The target is a C_GCAxxG_C_C family protein from unclassified Theionarchaea.

Target sequence: MDASEYSESGYNCAESVLLGLSDFLNEPCDCIPRIATGFGGGMKTGSVCGAVSGAVIAIGLHYGRKTAQDTEKRDLCYERVQEFLSAFKREHQTIICRDLLGVDITTEEGRTQYKKGNLHKKCESCVATAFRIARTLLAAE

Starting minibinder sequence: GSEDEVVDLIMEWAEENYGEYADPDDPELREMLRRLLEIAKERGISEEEFMKMVEDAAFILQQRRQ

Here is the predicted structure of the unmutated complex.
Amino acid sequence: MDASEYSESGYNCAESVLLGLSDFLNEPCDCIPRIATGFGGGMKTGSVCGAVSGAVIAIGLHYGRKTAQDTEKRDLCYERVQEFLSAFKREHQTIICRDLLGVDITTEEGRTQYKKGNLHKKCESCVATAFRIARTLLAAE
Amino acid sequence: GSEDEVVDLIMEWAEENYGEYADPDDPELREMLRRLLEIAKERGISEEEFMKMVEDAAFILQQRRQ
């Protein structure tokens, strides 16, 4: 199931991207999607976009290290994350929720503007972009 | 093979549309596109999404060369 379908079923952006990528990788983990829940809404501060956070978690599931001594795996994971972020910023210019939406969702005014401007469509676009780019990067192995 | 011919066409298309970072003779890009083509066949990825993934692949490889 792709990230858009998970988002339509009620998962937040971070959960949706992680679930879609977890299915793609076929790397099951009892921790999914719950390790991503807290990243929704830019960690509810309008900071890093949840779709980006979900992708970074999925990249970590594939490339991440299990021990502190594995600095090669750490560095490779860092590189893959930077590749993902560069590609995402090429399309969206920023990874910050507040900048992507043009509103601050932590304020009542920003939440009102979010609804009036149908900014959920921007969130859907970010989910689709993060899912596509991360899938391309993970397929390149 | 016909798969090699399809990948050749995709490589030429990528150069034509993303030429600043898509080298048609790049063996790493060619291998990425072959894998993406296999995924598109297995998962039913739309032509539009596949072409966006080709652009992503070319850009990612350019960044690796920096």
């Amino acid at each position: 199931m792709d990230a858009s379908e998970y988002s339509e079923s009620g998962y937040n952006c971070a959960e949706s991207v992680l679930l879609g990528l977890s299915d793609f990788l076929n790397e099951p983990c009892d921790c999914i999607p719950r390790i991503a829940t807290g990243f929704g809404g830019g960690m509810k501060t309008g900071s890093v976009c949840g779709a980006v956070s979900g992708a970074v978690i999925a990249i970590g599931l594939h490339y991440g290290r299990k021990t502190a001594q594995d600095t090669e795996k750490r560095d490779l994971c860092y590189e893959r994350v930077q590749e993902f972020l560069s590609a995402f910023k090429r399309e969206h210019q920023t990874i910050i929720c507040r900048d992507l939406l043009g509103v601050d969702i932590t304020t009542e005014e920003g939440r009102t503007q979010y609804k009036k401007g149908n900014l959920h469509k921007k969130c859907e676009s970010c989910v689709a972009t993060a899912f596509r780019i991360a899938r391309t990067l993970l397929a390149a192995e | 093979g016909s798969e090699d011919e399809v990948v050749d066409l995709i490589m030429e298309w990528a150069e034509e549309n993303y030429g600043e970072y898509a080298d048609p003779d790049d063996p790493e890009l060619r291998e990425m596109l072959r894998r993406l083509l296999e995924i598109a066949k297995e998962r039913g990825i739309s032509e539009e999404e596949f072409m966006k993934m080709v652009e992503d692949a070319a850009f990612i490889l350019q960044q690796r060369r920096q």

Every structure and binding outcome here comes from computation, not from experiment.

## Design 1

Binder R43 lies against target F24 and hydrogen-bonds to its backbone, F59 covers target S86, A87 and R90, and R64 forms a salt bridge with target E83. What effect do R43S, F59E and R64W have on predicted affinity?

It decreases sharply, and no reliable bound arrangement emerges. Removing two arginines and turning an aromatic contact into a charge probably strips away too many supports at once. The starting design remains the incumbent, the best so far and the basis for the next replacements.

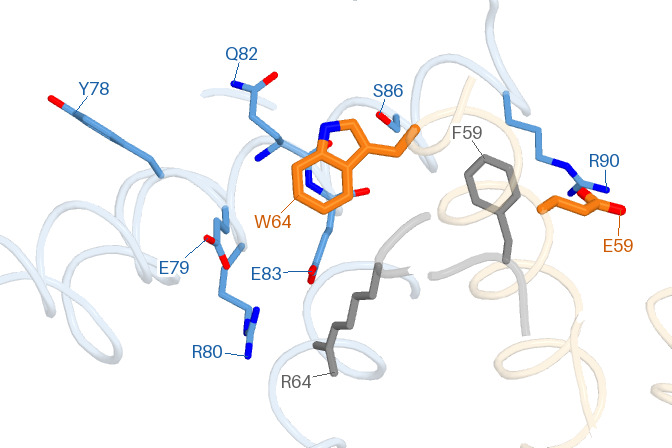
R64W and F59E are overlaid on the earlier pose near target R80, E83, S86 and R90, with old side chains gray, new ones orange and target residues blue. Throughout, dashed lines are the polar contacts of just the one model drawn; the text goes by what most predictions agree on, which may be fewer bonds.

## Design 2

Binder E55 and R64 form salt bridges with target R90 and E83, respectively. Do E55R and R64K hurt or help predicted binding?

They hurt. R55 pairs with target E91 but sits near the positive R90 and R132, while K64 touches E83 without the bridge. Repulsion and the lost pairings plausibly outweigh the new one.

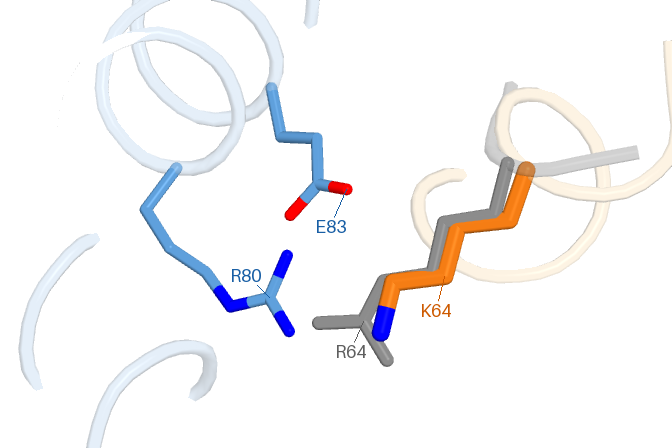
R64K is shown with target R80 and E83.

## Design 3

Binder L36, in helix 2, rests on target T136, and I60, in helix 3, meets target E83 and L137. Are L36S and I60M bad news for predicted binding?

Yes, they are. M60 additionally reaches target A87, I133 and T136, but S36 only grazes T136, and binder M53 and D56 lose their hold on it. Despite some gains elsewhere, disturbed packing around this threonine may be the cost.

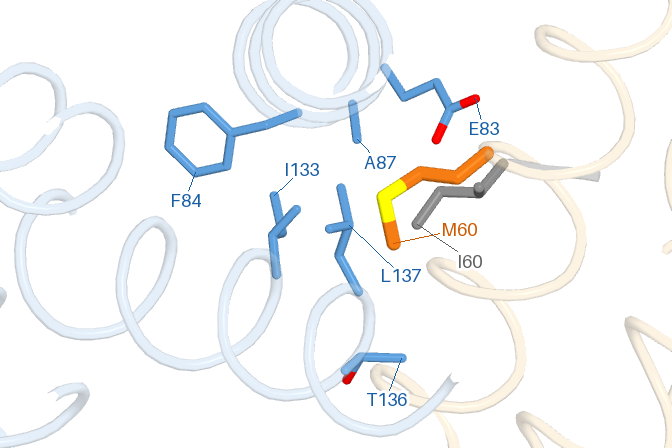
I60M is shown among target E83, A87, I133, T136 and L137.

## Design 4

Binder E55, D56 and R64 pair with target R90, R132 and E83, respectively. Would E55D, D56Y and R64E be predicted to mature affinity?

No, predicted affinity erodes severely, and the binder cannot be placed reliably. Charge is a likely reason: tyrosine cannot form the salt bridge to R132, and E64 would face another glutamate.

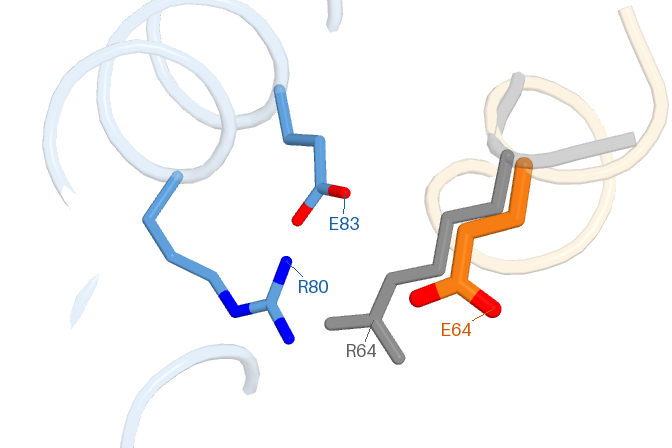
R64E is overlaid on the earlier pose beside target R80 and E83.

## Design 5

Binder K52 touches target R132, M53 lies across target R132 and T136, and F59 covers target S86, A87 and R90. How do K52E, M53R and F59L affect computed affinity?

It falls steeply, leaving no trustworthy complex. Although E52 could in principle complement R132, M53R puts a positive charge beside that arginine, and leucine offers less flat surface than phenylalanine. Either could contribute.

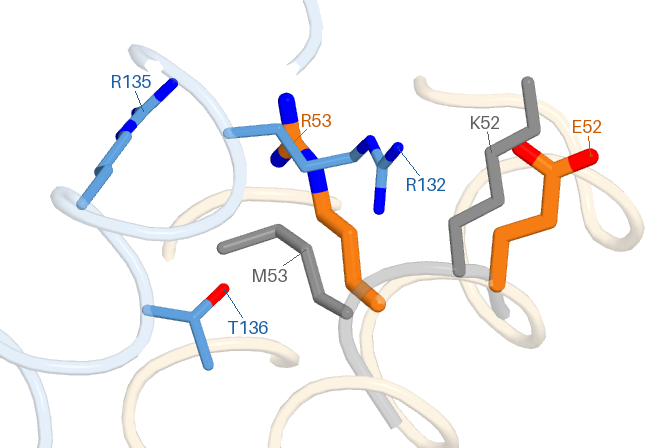
M53R and K52E are shown with target R132, R135 and T136.

## Design 6

Binder Y21, in a loop, grazes target R90, while F59 rests on target S86, A87 and R90. Are Y21W and F59A expected to help binding or hurt it?

They are expected to hurt. W21 finds no lasting contact, and A59 only brushes R90. Losing the phenyl ring's broad cover of the target helix seems the likelier cause, though the replacements are not separated.

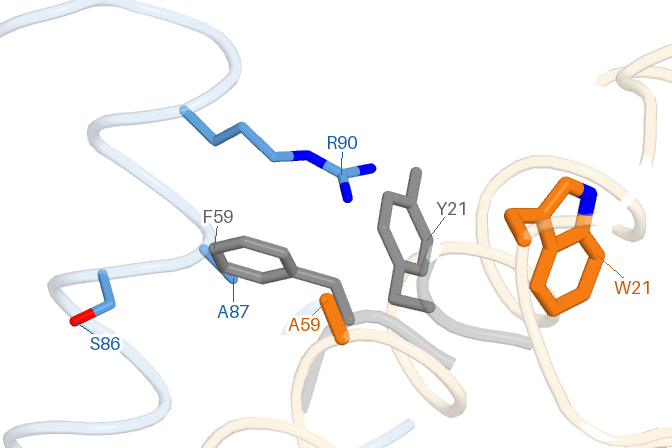
F59A and Y21W are shown with target S86, A87 and R90.

## Design 7

Binder I39 touches target F24 and A139, while E49 and E55 form salt bridges with target R135 and R90, respectively. Are I39Y, E49D and E55Y bad news for predicted binding?

No, they are very good news: the predicted gain is large, and this design becomes the incumbent. Y39 keeps both neighbors and adds R135, Y55 lies against R90 and hydrogen-bonds to it, and D49 has no stable contact. Binder L36 also gains target A139 and A140.

Tyrosine suits an arginine-rich surface because its ring can lie along the long side chain while its hydroxyl remains available for hydrogen bonds. The tyrosines probably outweigh the lost salt bridges, but neither can be credited alone.

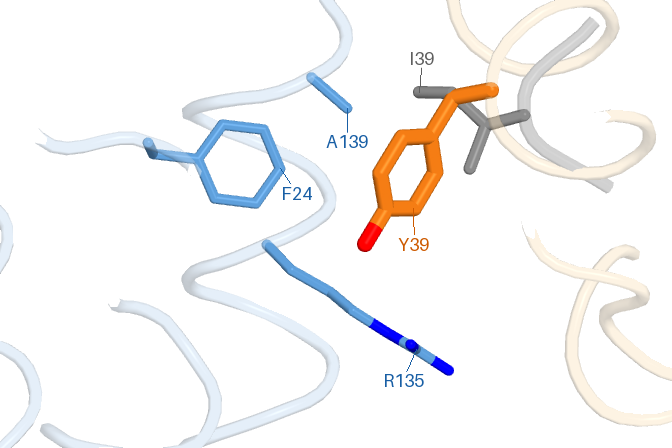
I39Y is shown with target F24, R135 and A139.

## Design 8

Binder R35 touches target A140 and hydrogen-bonds to the backbone of target E141. F59 covers target S86, A87 and R90, and binder Q63 also meets S86. Would R35E, F59Y and Q63E count as affinity-maturing replacements?

No, modelled affinity erodes. E35 pairs with target R135 and Y59 adds a hydrogen bond to S86, but E63 hardly reaches S86 and the E141 bond disappears. Binder L36, Y39 and M53 also lose some packing, which the new polar contacts apparently fail to repay.

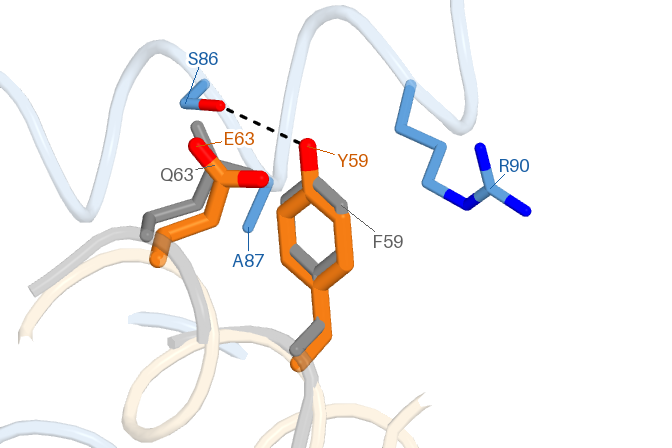
F59Y and Q63E are shown with target S86, A87 and R90.

## Design 9

Binder Y39 lies against target F24, R135 and A139, R43 now pairs with target D23, and R64 pairs with target E83. What do Y39E, R43A and R64Y do to predicted affinity?

It decreases greatly, and no dependable pose results. The likely cause is the combined loss of a ring beside nonpolar F24 and A139 and of the positive partners for both target acids.

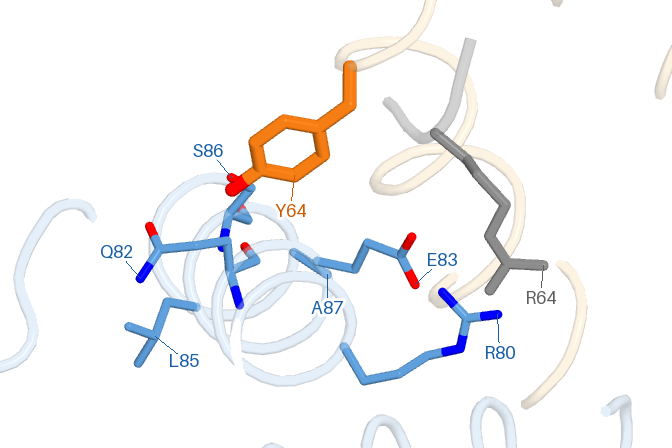
R64Y is overlaid on the earlier pose near target R80, E83 and S86.

## Design 10

Binder M53 spans target R132, R135 and T136, and F59 covers target S86, A87 and R90. Do M53N and F59V hurt or help modelled binding?

They hurt badly, leaving the binder's placement uncertain. Asparagine is shorter and more polar than methionine, valine lacks the ring's reach, and neither favors a helix. Both the packing and the stability of helix 3 may suffer.

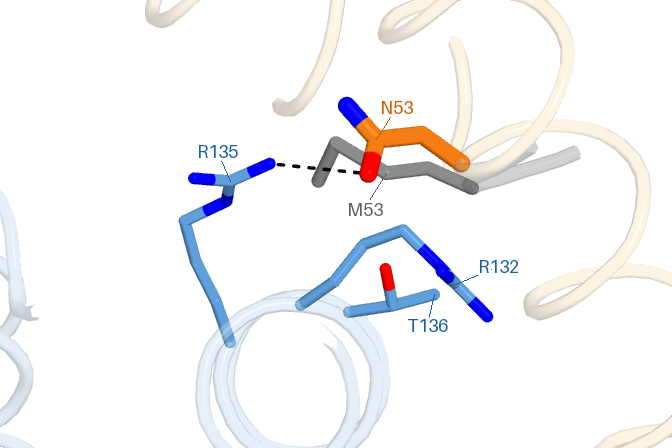
M53N is shown with target R132, R135 and T136.

## Design 11

Binder R35 holds the target's last residues, A140 and E141, while Y39 meets target F24, R135 and A139. Do R35Q and Y39P spell bad news for binding?

Yes, predicted binding is far worse, with no convincing complex. Proline removes the aromatic surface and cannot donate a backbone hydrogen bond, so it may distort helix 2. Glutamine's share of the loss is unknown.

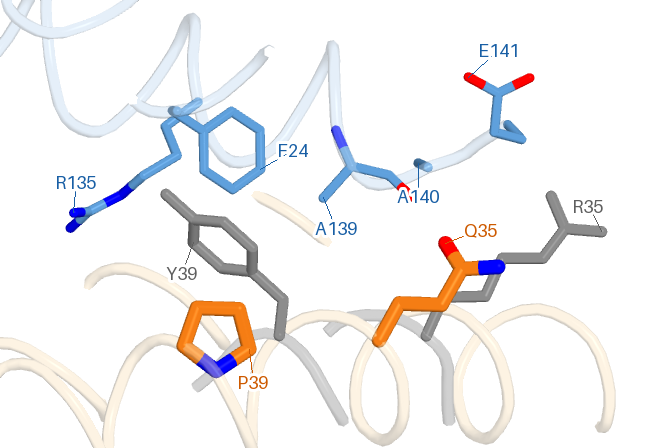
R35Q and Y39P are shown with target F24, R135, A139, A140 and E141.

## Design 12

In the incumbent, binder Y21 hydrogen-bonds to target R90, A57 skims target T136, and R64 pairs with target E83. Would Y21H, A57E and R64H be expected to mature affinity?

No, expected affinity erodes sharply, and the new contacts cannot be read reliably. A57E may force a charge into a tight space, while the shorter, mostly neutral histidine is probably a poor substitute for R64.

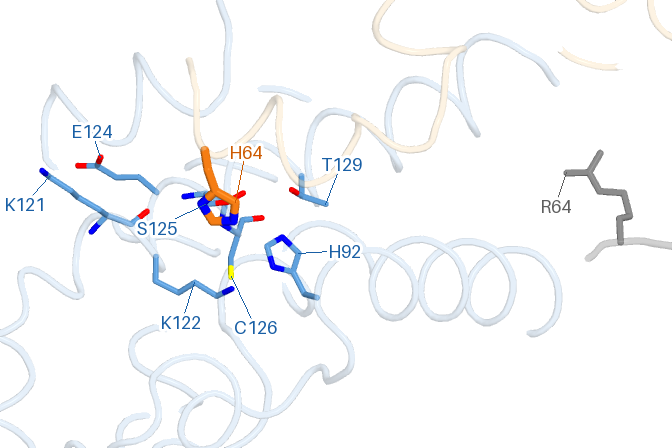
R64H is overlaid on the earlier pose, with target H92, K121, E124 and S125 among the residues drawn.

## Design 13

Binder Y39 contacts target F24, R135 and A139, R43 pairs with target D23, and I60 touches target E83 and L137. How does predicted affinity respond to Y39V, R43K and I60M?

It drops a long way. V39 loses R135, K43 trades the D23 bridge for a hydrogen bond to F24's backbone, and binder L36 leaves target A139 and A140. M60 spreads over more of the target, and binder D49 and R64 gain salt bridges, but a looser fit along helix 2 may matter more.

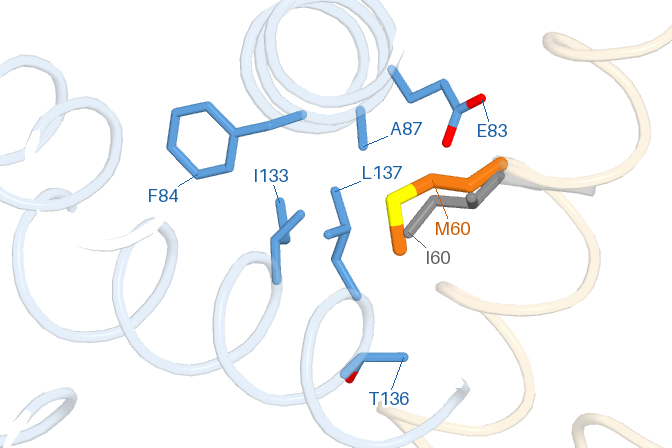
I60M is shown with target E83, F84, A87, I133, T136 and L137.

## Design 14

Binder L36 rests on target T136, A139 and A140, Y39 on target F24, R135 and A139, and R64 on target E83. Do L36S, Y39F and R64H help or hurt computed binding?

They hurt greatly, and no pose is well supported. Losing leucine's nonpolar bulk and arginine's charge could suffice, so this design does not establish whether Y39 needs its hydroxyl.

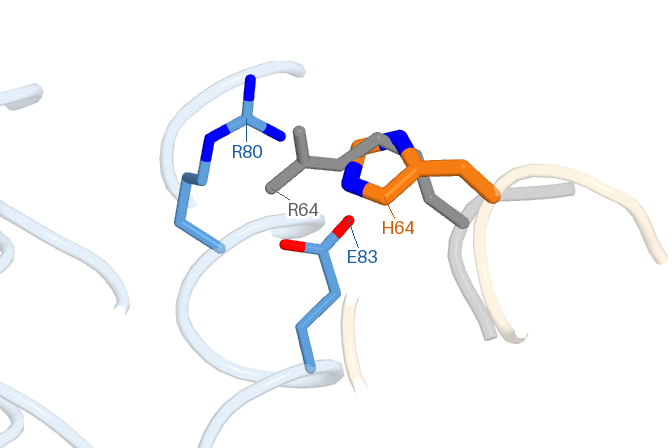
R64H is shown beside target R80 and E83.

## Design 15

Binder M32 touches target A140, Y39 spans target F24, R135 and A139, and Q63 meets target S86. Are M32F, Y39V and Q63I unwelcome news for binding?

Yes, predicted binding weakens greatly. F32 adds target T136, but V39 keeps only F24, I63 merely brushes target E83 and S86, and binder Y21 lets go of target R90. As in design 13, valine seems too short to do tyrosine's job, although other replacements again accompany it.

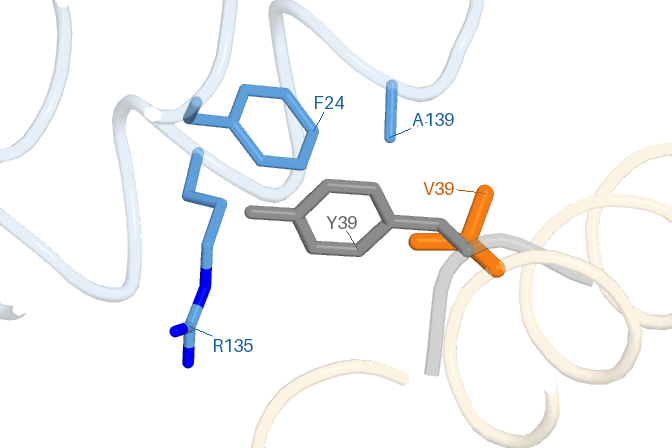
Y39V is shown with target F24, R135 and A139.

## Design 16

Binder D49 has no lasting partner on the target, and Q63 rests on target S86. Would D49E and Q63L qualify as affinity-maturing replacements?

Yes, predicted affinity improves, and this design becomes the incumbent. The restored E49 lies against target R132 and forms a salt bridge with target R135, while binder M53 gives up R135. L63 only grazes target E83 and S86. Glutamate's extra reach is the likeliest explanation, though leucine's preference for helices may also help.

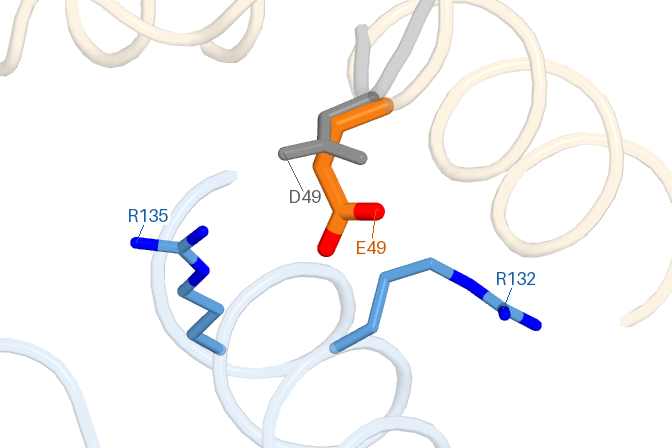
D49E is shown with target R132 and R135.

## Design 17

Binder M32 touches target A140, and K52 lies against target R132 despite their like charges. What is the effect of M32H and K52L on modelled affinity?

It decreases sharply. Both contacts survive, and H32 adds a hydrogen bond to the backbone of target T136, so the local contacts do not explain the fall. Elsewhere, binder R35 loses target E141 and binder L36 loses target A139, suggesting a shift of helix 2.

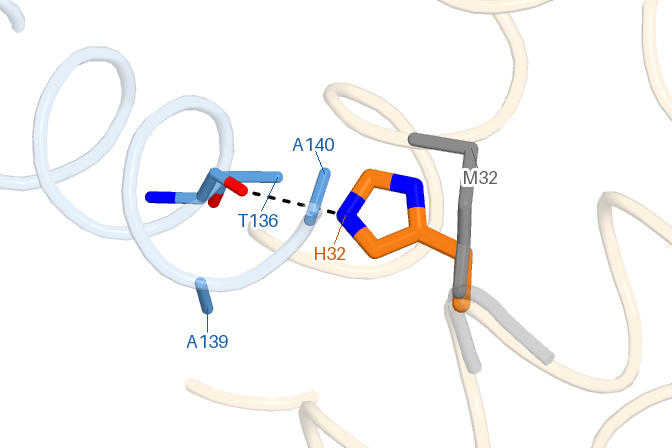
M32H is shown with target T136, A139 and A140.

## Design 18

Binder Y39 covers target F24, R135 and A139, R43 pairs with target D23, and L63 skims target E83 and S86. Do Y39I, R43N and L63A hurt or help predicted binding?

They hurt severely, and the binder finds no credible placement. The starting design docks with I39, so isoleucine alone is an incomplete explanation. Losing the ring and the neighboring salt bridge together may be what unseats helix 2.

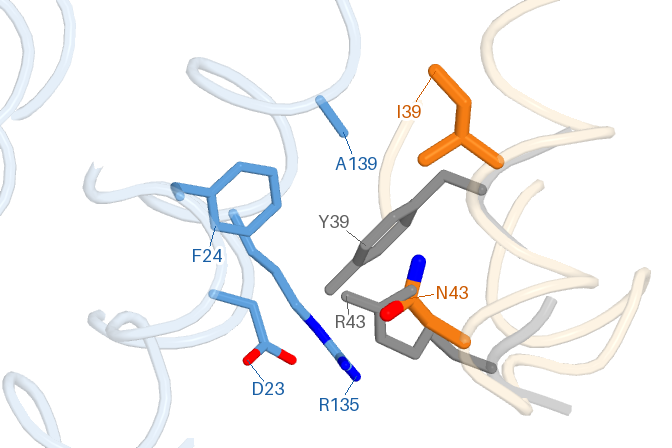
Y39I and R43N are overlaid on the earlier pose near target D23, F24, R135 and A139.

## What the target favors

Design 16 is the best overall, with a confidently modelled interface and far better predicted binding than the start. It carries I39Y, E55Y and Q63L, with position 49 back at its original glutamate.

Final sequence: GSEDEVVDLIMEWAEENYGEYADPDDPELREMLRRLLEYAKERGISEEEFMKMVYDAAFILQLRRQ

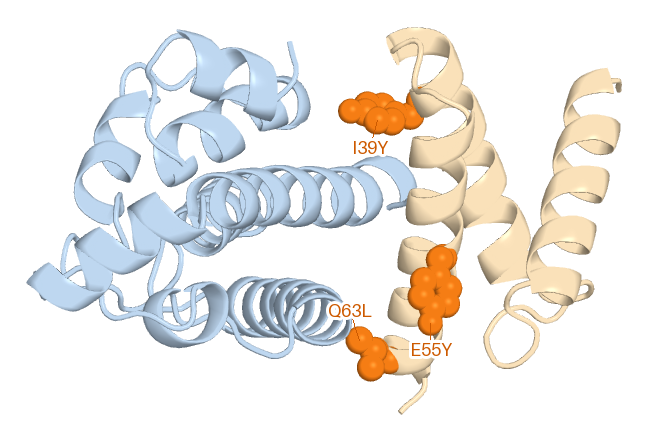
The final complex is shown with the target pale blue, the binder pale orange and side chains that differ from the start as orange spheres.

On binder helix 2, the predictions favor tyrosine at 39 against target F24, R135 and A139, and nonpolar M32 and L36 over the patch formed by target T136, A139 and A140. Long positive side chains complete this face, with R35 reaching the backbone of target E141 and R43 pairing with target D23.

On helix 3, they favor aromatic rings at 55 and 59 around target R90, acids at 49 and 56 facing target R135, R132 and R90, and arginine at 64 for target E83. Between these, nonpolar M53 meets target R132 and T136, and I60 meets target E83 and L137.

The predictions disfavor designs that shrink binder positions 36, 39 or 59, make 32 or 53 polar, replace the interface arginines, or put proline in helix 2. Extra hydrogen bonds or salt bridges are no guarantee of improvement when existing packing is lost. Because every design combines replacements, these preferences are inferences about individual positions, and whether any design really binds remains unknown.